The starting design is a helical minibinder of 70 residues, set against a DUF3024 domain-containing protein from Desulfuromonas.

Target: MAFSEFELKRIDKVIGGLCREKTPDTLRDRLRYDYLVRDNEVFITEIRPHWKDPQKKTETGVARLIYVSDQQLWTLYWQRVNLQWVPYESHFEDRVLDALIKEVNKDAFGVFFG

Starting design: DARRERYEYYIEELEELFDRLGLDDEERERLFDALAANPNGRYAKYLYQMLLEGDDPAEAYRAFKEMLRQ

A model of the two together, with the target as the first chain:
């Protein structure tokens, strides 16, 4: 089941807010953060110019959040060097999206932003 | 230090990168030190992604080294 319009607004406020806060104003052409929604999943991405074609952009994973609707839980993943998504074991699930986004922002283990 | 110790979690992925690039022992050490400067594996992820996006590993590696100099 896809997110409702109301849920999408909350996602933009919380996750979009984090992306906007992390994006450096003076380097926006070279580095920005954004999110995209696919079904019940939200990906936070880092966006940079493509290394081979400067007219193109490339995206690198930062965080992946999956909403499990039958359990009413958000789940949080980080991306390894080989681009595999793995559970963020320190705080894998929460009913409250904000709690997981605080974990991403705090980045206590340096696995999201570094 | 803590940054180098954290990078040990990625040792298998790093060895895969080194093998793809055909690096000798000195180059492997230099690349490992450069990647360990970022404990979340950010630069290692960039290199992995550049190798997937390009057709020529040597070209991707040269571009990666230039990126690190900035």
């Amino acid at each position: 089941m896809a997110f409702s319009e109301f849920e999408l607004k909350r996602i933009d406020k919380v996750i979009g807010g984090l992306c906007r806060e992390k994006t450096p104003d003076t380097l926006r052409d070279r580095l920005r953060y954004d999110y995209l929604v696919r079904d019940n999943e939200v990906f936070i991405t880092e966006i940079r110019p493509h290394w081979k074609d400067p007219q193109k952009k490339t995206e690198t994973g930062v965080a992946r959040l999956i909403y499990v609707s039958d359990q009413q839980l958000w789940t949080l993943y980080w991306q390894r060097v080989n681009l595999q998504w793995v559970p963020y074991e320190s705080h894998f699930e929460d009913r409250v999206l904000d709690a997981l986004i605080k974990e991403v922002n705090k980045d206590a283990f340096g696995v999201f932003f570094g | 230090d803590a940054r180098r110790e954290r990078y040990e979690y990625y040792i298998e992925e790093l060895e895969e990168l080194f093998d793809r690039l055909g690096l000798d022992d000195e180059e492997r050490e230099r690349l490992f030190d450069a990647l360990a400067a970022n404990p979340n594996g950010r630069y290692a992820k960039y290199l992995y992604q550049m190798l997937l996006e390009g057709d020529d590993p040597a070209e991707a590696y040269r571009a990666f080294k230039e990126m690190l100099r900035q």

Binder helices 1 and 3 flank the target's Arg80, Val81 and Asn82. Helix 3 also crosses the target strand bearing Thr58 to Gly61, while helix 4 rests against target Trp51. All structures and effects on binding here are computed, not measured, and may be mistaken. Each variant is compared with the parent, the best design so far, and every substitution is in the binder.

Problem: Gln49 hydrogen-bonds to the target's Thr58, Thr60 and Glu59 backbone. What does glutamine 49 to histidine do?

Solution: It is predicted to impair binding severely. The model cannot place the binder reliably, so new contacts are unknown. A rigid ring may be unable to reproduce the bonds of a flexible amide.

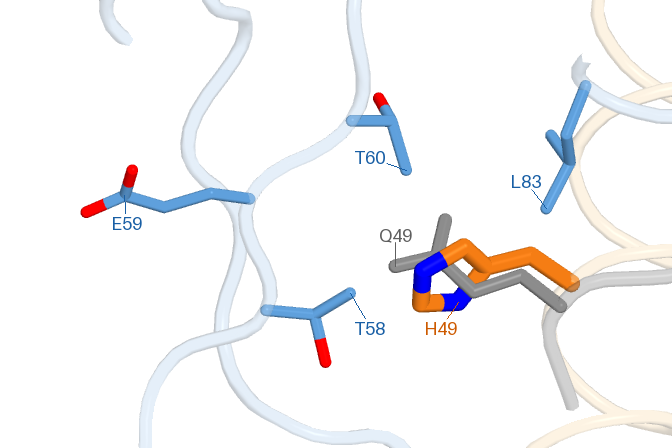
Glutamine 49 to histidine near target Thr58, Glu59 and Thr60, with the old side chain gray, the new one orange and target residues blue. Throughout, dashed lines are the polar contacts of just the one model drawn; the text counts only contacts that most of the models share.

Problem: Glu13 and Arg42 form salt bridges with target Arg80 and Glu46, respectively, and Ala60 touches target Trp51. What follows from combining glutamate 13 to asparagine, arginine 42 to phenylalanine and alanine 60 to phenylalanine?

Solution: This variant is far less likely to bind, by the model, and has no dependable pose. Lost charge pairs or added bulk could be responsible, but the three substitutions cannot be separated.

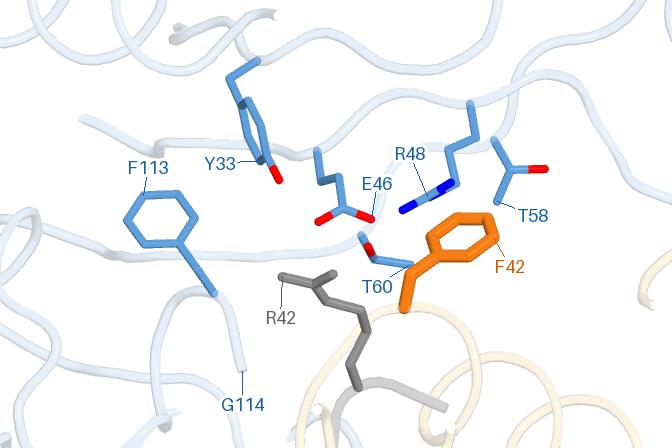
Arginine 42 to phenylalanine, with target Glu46, Arg48 and Phe113.

Problem: Besides pairing with target Glu46, Arg42 hydrogen-bonds to the target's Phe113 backbone. How does arginine 42 to isoleucine fare alone?

Solution: Predicted binding is about the same, and the parent stays. Ile42 only grazes Phe113, which suggests that the arginine's polar contacts are dispensable.

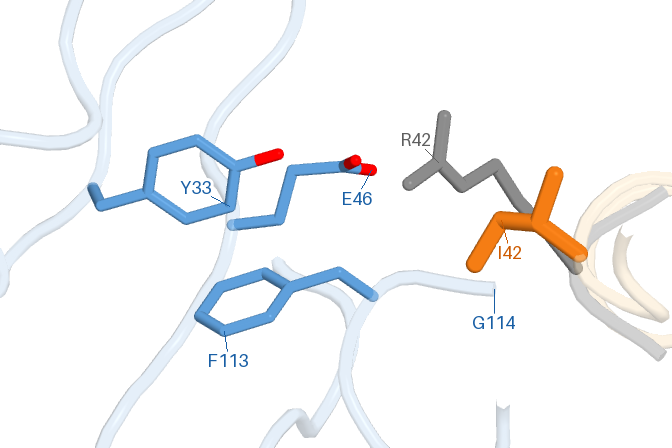
Arginine 42 to isoleucine, with target Glu46 and Phe113.

Problem: Gly41, in helix 3, makes scant contact with target Val81. What about glycine 41 to isoleucine?

Solution: The substitution is predicted to improve binding, and the variant becomes the parent. Ile41 nestles against target Trp78, Val81 and Val111, probably filling a hydrophobic space that glycine leaves empty. Binder Glu13 also gains hydrogen bonds to the target backbone at Val81 and Asn82, though binder Gln49 loses its bond to target Thr58.

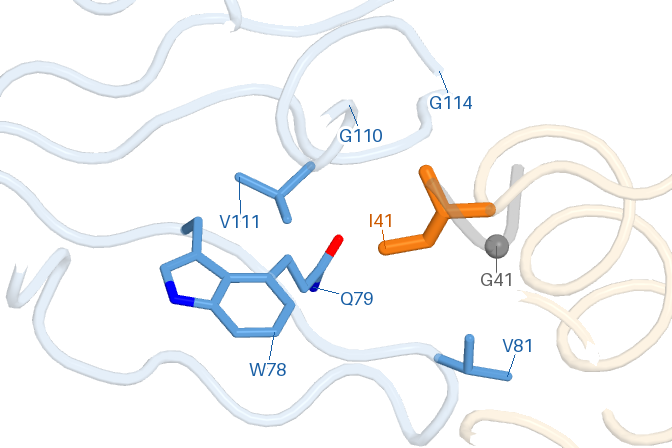
Glycine 41 to isoleucine, with target Trp78, Val81 and Val111.

Problem: Arg6 touches target Phe109 and bonds to its backbone, Tyr10 leans on target Val81, and Met50 meets target Trp51. What comes of arginine 6 to tyrosine, tyrosine 10 to glycine and methionine 50 to arginine together?

Solution: By the model, this variant is more likely to bind, and all three substitutions carry forward. Tyr6 lies against target Trp78, Phe109 and Val111, while Gly10 and Arg50 hardly reach the target. An aromatic ring on that hydrophobic patch is a plausible source of the gain, although it is not tested alone.

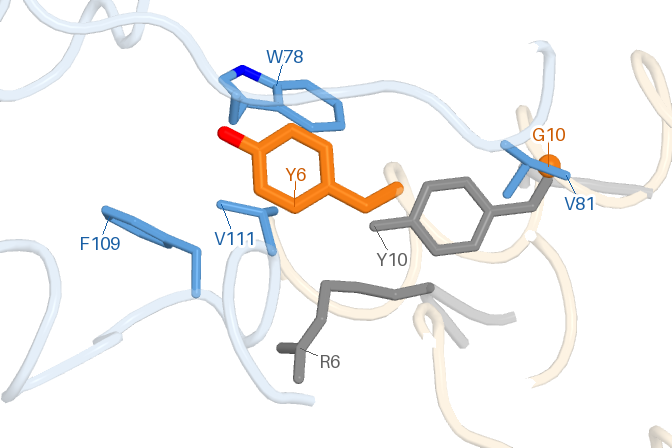
Arginine 6 to tyrosine and tyrosine 10 to glycine, with the old binder overlaid on the new pose near target Trp78, Val81, Phe109 and Val111.

Problem: Tyr6 covers that patch, Lys45 lies among target Thr60, Gln79 and Val81 while bonding to the Gly61 backbone, and Gln49 bonds to target Glu59 and Thr60. What happens with tyrosine 6 to phenylalanine, lysine 45 to arginine and glutamine 49 to phenylalanine?

Solution: Predicted binding is greatly impaired, and no trustworthy pose emerges. Phenylalanine cannot make the glutamine's side-chain hydrogen bonds, echoing the histidine result, but the other two substitutions may contribute.

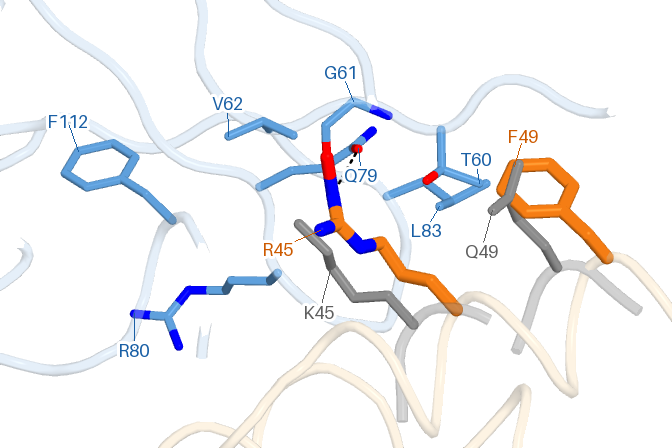
Lysine 45 to arginine and glutamine 49 to phenylalanine, with target Thr60, Gly61, Gln79 and Leu83.

Problem: Glu13 pairs with target Arg80 and bonds to the backbone of target Val81 and Asn82. What is the effect of glutamate 13 to leucine?

Solution: The variant is much less likely to bind, by the model. Leu13 keeps only a nonpolar contact with Arg80. This site probably needs a carboxylate, which can both balance the arginine's charge and accept backbone hydrogen bonds.

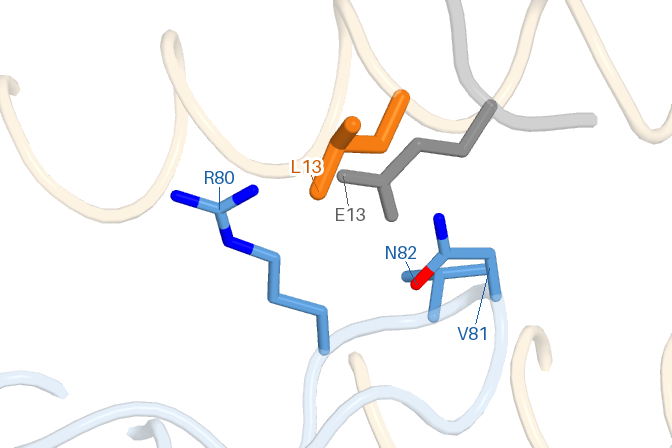
Glutamate 13 to leucine, with target Arg80, Val81 and Asn82.

Problem: Binder Tyr48 rests across target Val81, Asn82 and Leu83. How does tyrosine 48 to arginine compare?

Solution: It is predicted to impair binding heavily. The new arginine touches the same residues and even bonds to the Val81 backbone, but binder Lys45 and Gln49 lose contact with target Leu83. A flat ring may cover this largely nonpolar surface, and support its neighbours, better than a flexible charged chain.

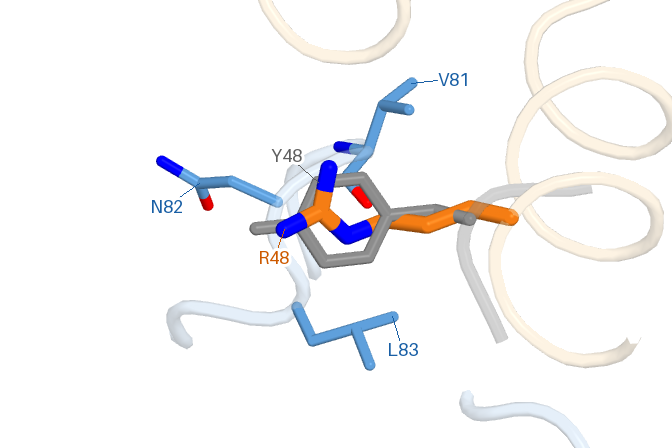
Tyrosine 48 to arginine, with target Val81, Asn82 and Leu83.

Problem: Tyr9 now only brushes target Arg80. Arg42 pairs with target Glu46 and bonds to the Phe113 backbone, but sits near the like charge of target Arg48. What do tyrosine 9 to glutamine and arginine 42 to asparagine bring?

Solution: Together they are predicted to improve binding, giving a new parent. Gln9 hydrogen-bonds to Arg80, and Asn42 to the backbone of target Phe112 and Phe113. The new bonds and relief of charge repulsion may both help, though neither substitution is isolated.

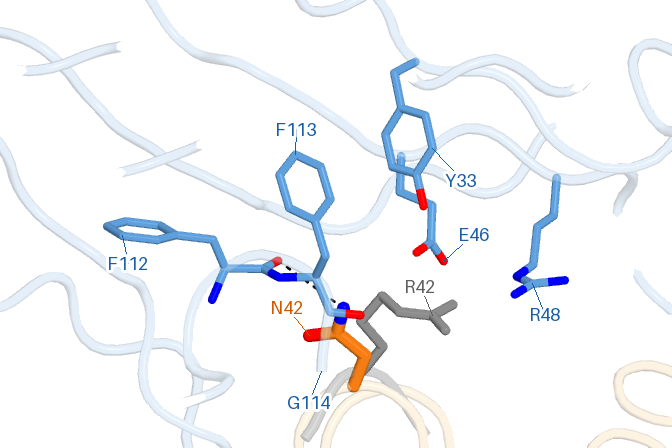
Arginine 42 to asparagine, with target Glu46, Arg48, Phe112 and Phe113.

Problem: Ala60, in helix 4, now has no lasting target contact. What does alanine 60 to valine do?

Solution: The model finds the variant far less likely to bind. Val60 also stays off the target, so its contacts offer no explanation. Elsewhere, binder Arg3 and Glu13 lose bonds to target Asp107 and Asn82, respectively. A larger, branched side chain might disturb the binder's own helix packing.

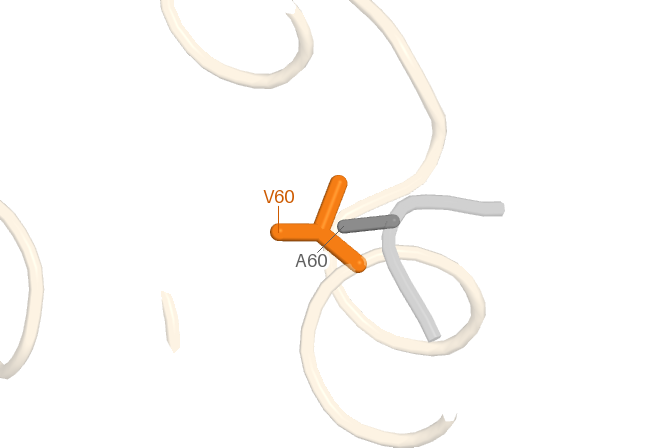
Alanine 60 to valine, with no target residue close enough to draw.

Problem: Ala2 touches target Phe109, Ile11 has no regular target partner, and Ala44 meets target Val81. What results from alanine 2 to arginine, isoleucine 11 to tyrosine and alanine 44 to isoleucine?

Solution: The combination is predicted to impair binding sharply. Ile44 still meets Val81, but Arg2 and Tyr11 make no stable target contact, and binder Arg3, Gln9 and Glu13 each lose a hydrogen bond. The added bulk may displace helix 1, with no single substitution clearly responsible.

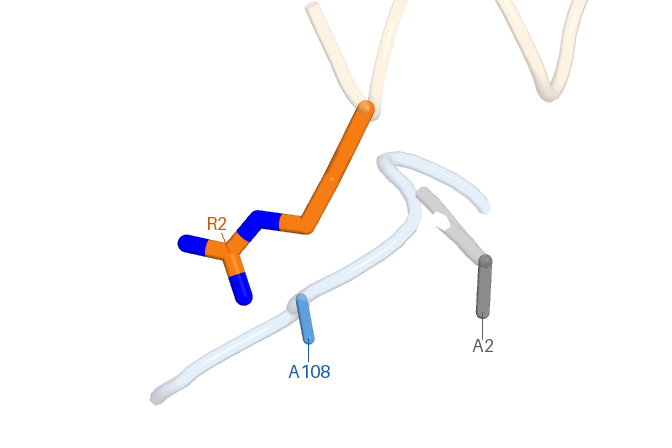
Alanine 2 to arginine near target Ala108, with the old binder overlaid on the new pose.

Problem: Arg3 touches target Phe109 and bonds to the backbone of target Asp107 and Ala108, while Arg62 lies against target Trp51. What about arginine 3 to serine with arginine 62 to glutamate?

Solution: Predicted binding is essentially unchanged, so the parent remains. Ser3 still touches Phe109 and Glu62 still touches Trp51, suggesting that neither the lost bonds nor these charges are critical.

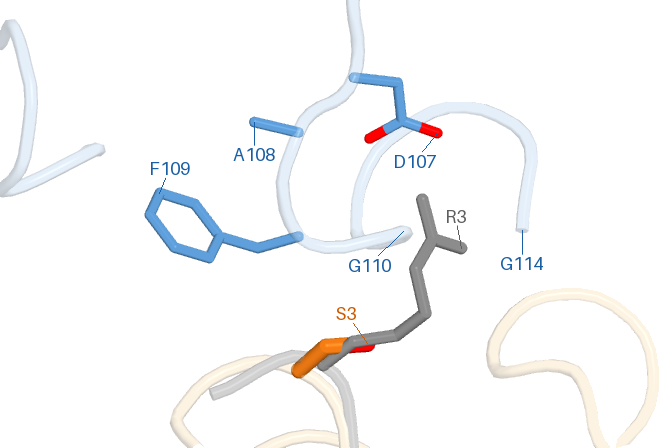
Arginine 3 to serine, with target Asp107, Ala108 and Phe109.

Problem: Glu13 engages target Arg80 to Asn82, Tyr48 covers target Val81 to Leu83, and Ala63 touches target Trp51. How do glutamate 13 to aspartate, tyrosine 48 to phenylalanine and alanine 63 to serine fare together?

Solution: This variant is less likely to bind, by the model. Asp13 keeps the salt bridge but drops the Asn82 bond, Phe48 keeps the tyrosine's partners, and Ser63 loses Trp51. Several small losses may add up.

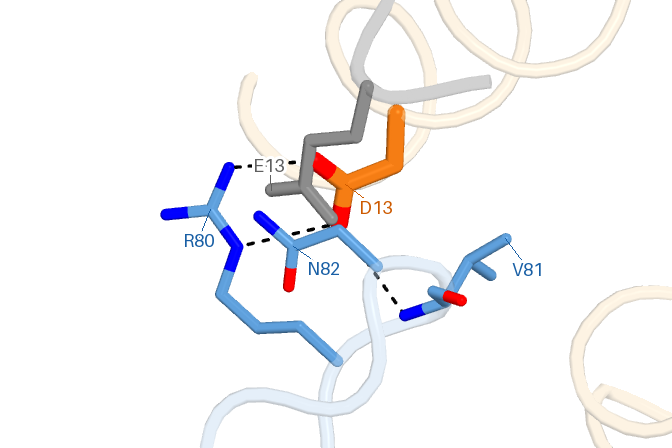
Glutamate 13 to aspartate, with target Arg80, Val81 and Asn82.

Problem: Glu53 now lacks a consistent target contact. What does glutamate 53 to aspartate change?

Solution: Predicted binding holds level, and the parent is kept. Asp53 likewise stays clear of the target, so shortening this acid probably matters little.

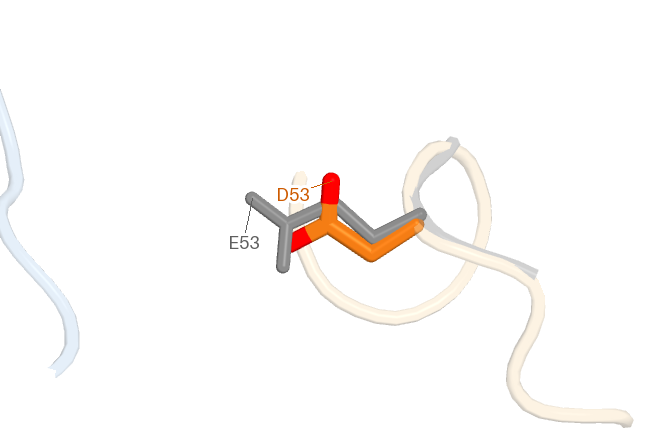
Glutamate 53 to aspartate, with no target residue close enough to draw.

Problem: Glu13 has its salt bridge to target Arg80 and its backbone bonds to target Val81 and Asn82. What does glutamate 13 to aspartate do alone?

Solution: The variant is about as likely to bind as the parent, by the model, and does not replace it. Asp13 retains the salt bridge and the Asn82 bond, so either acid appears to serve. The earlier decline therefore probably involves Phe48, Ser63 or the combination.

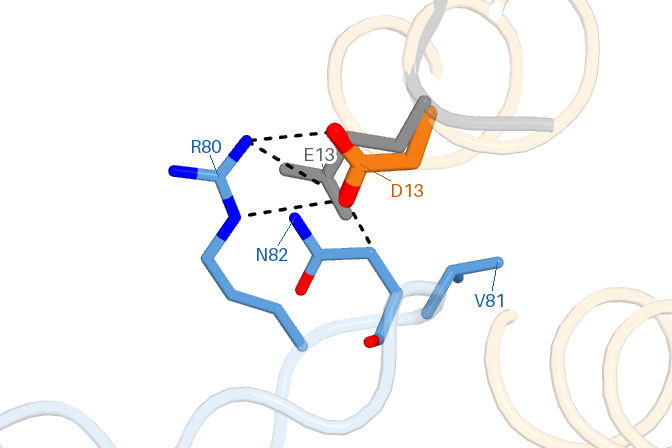
Glutamate 13 to aspartate alone, with target Arg80, Val81 and Asn82.

Problem: Binder Glu59 touches target Trp51 and forms a salt bridge with target Lys52. What follows from glutamate 59 to alanine?

Solution: No clear change in binding is predicted, and the parent stands. Ala59 keeps the Trp51 contact. The lost salt bridge may be too exposed to water to contribute much.

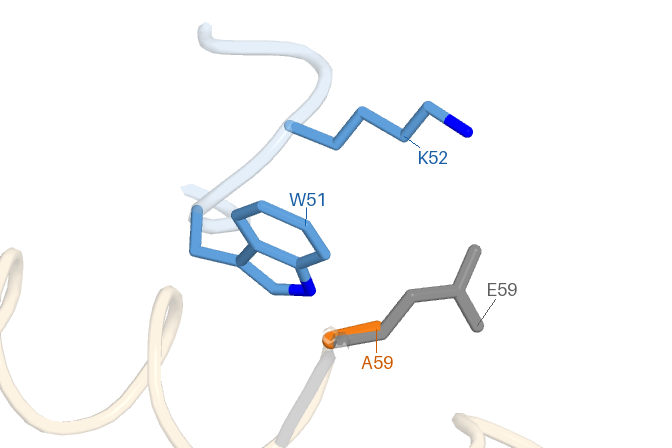
Glutamate 59 to alanine, with target Trp51 and Lys52.

The best design overall carries Tyr6, Gln9, Gly10, Ile41, Asn42 and Arg50. By the model, it is far more likely to bind than the starting design, and its interface is placed with confidence.

Final design: DARREYYEQGIEELEELFDRLGLDDEERERLFDALAANPNINYAKYLYQRLLEGDDPAEAYRAFKEMLRQ

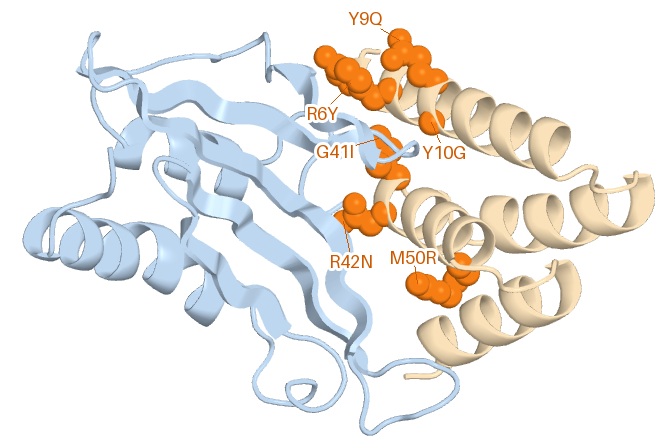
The final complex, with the target pale blue, the binder pale orange and side chains that differ from the start as orange spheres.

The predictions favor hydrophobic cover for the target's Trp78, Phe109 and Val111 patch, supplied by binder Ile41 and Tyr6. Around target Arg80 to Leu83, they favor an acid at binder position 13 and tyrosine at 48. Binder Gln49 and Lys45 are worth keeping for their hydrogen bonds along the target's Glu59 to Gly61 strand, though lysine is never varied alone. Amides at binder positions 9 and 42, tested as a pair, suit target Arg80 and the Phe112 and Phe113 backbone.

The predictions disfavor rings at binder position 49, leucine at 13, arginine at 48 and extra bulk at 60. Salt bridges to target Glu46 and Lys52 appear optional, whereas the acid facing target Arg80 is one to preserve.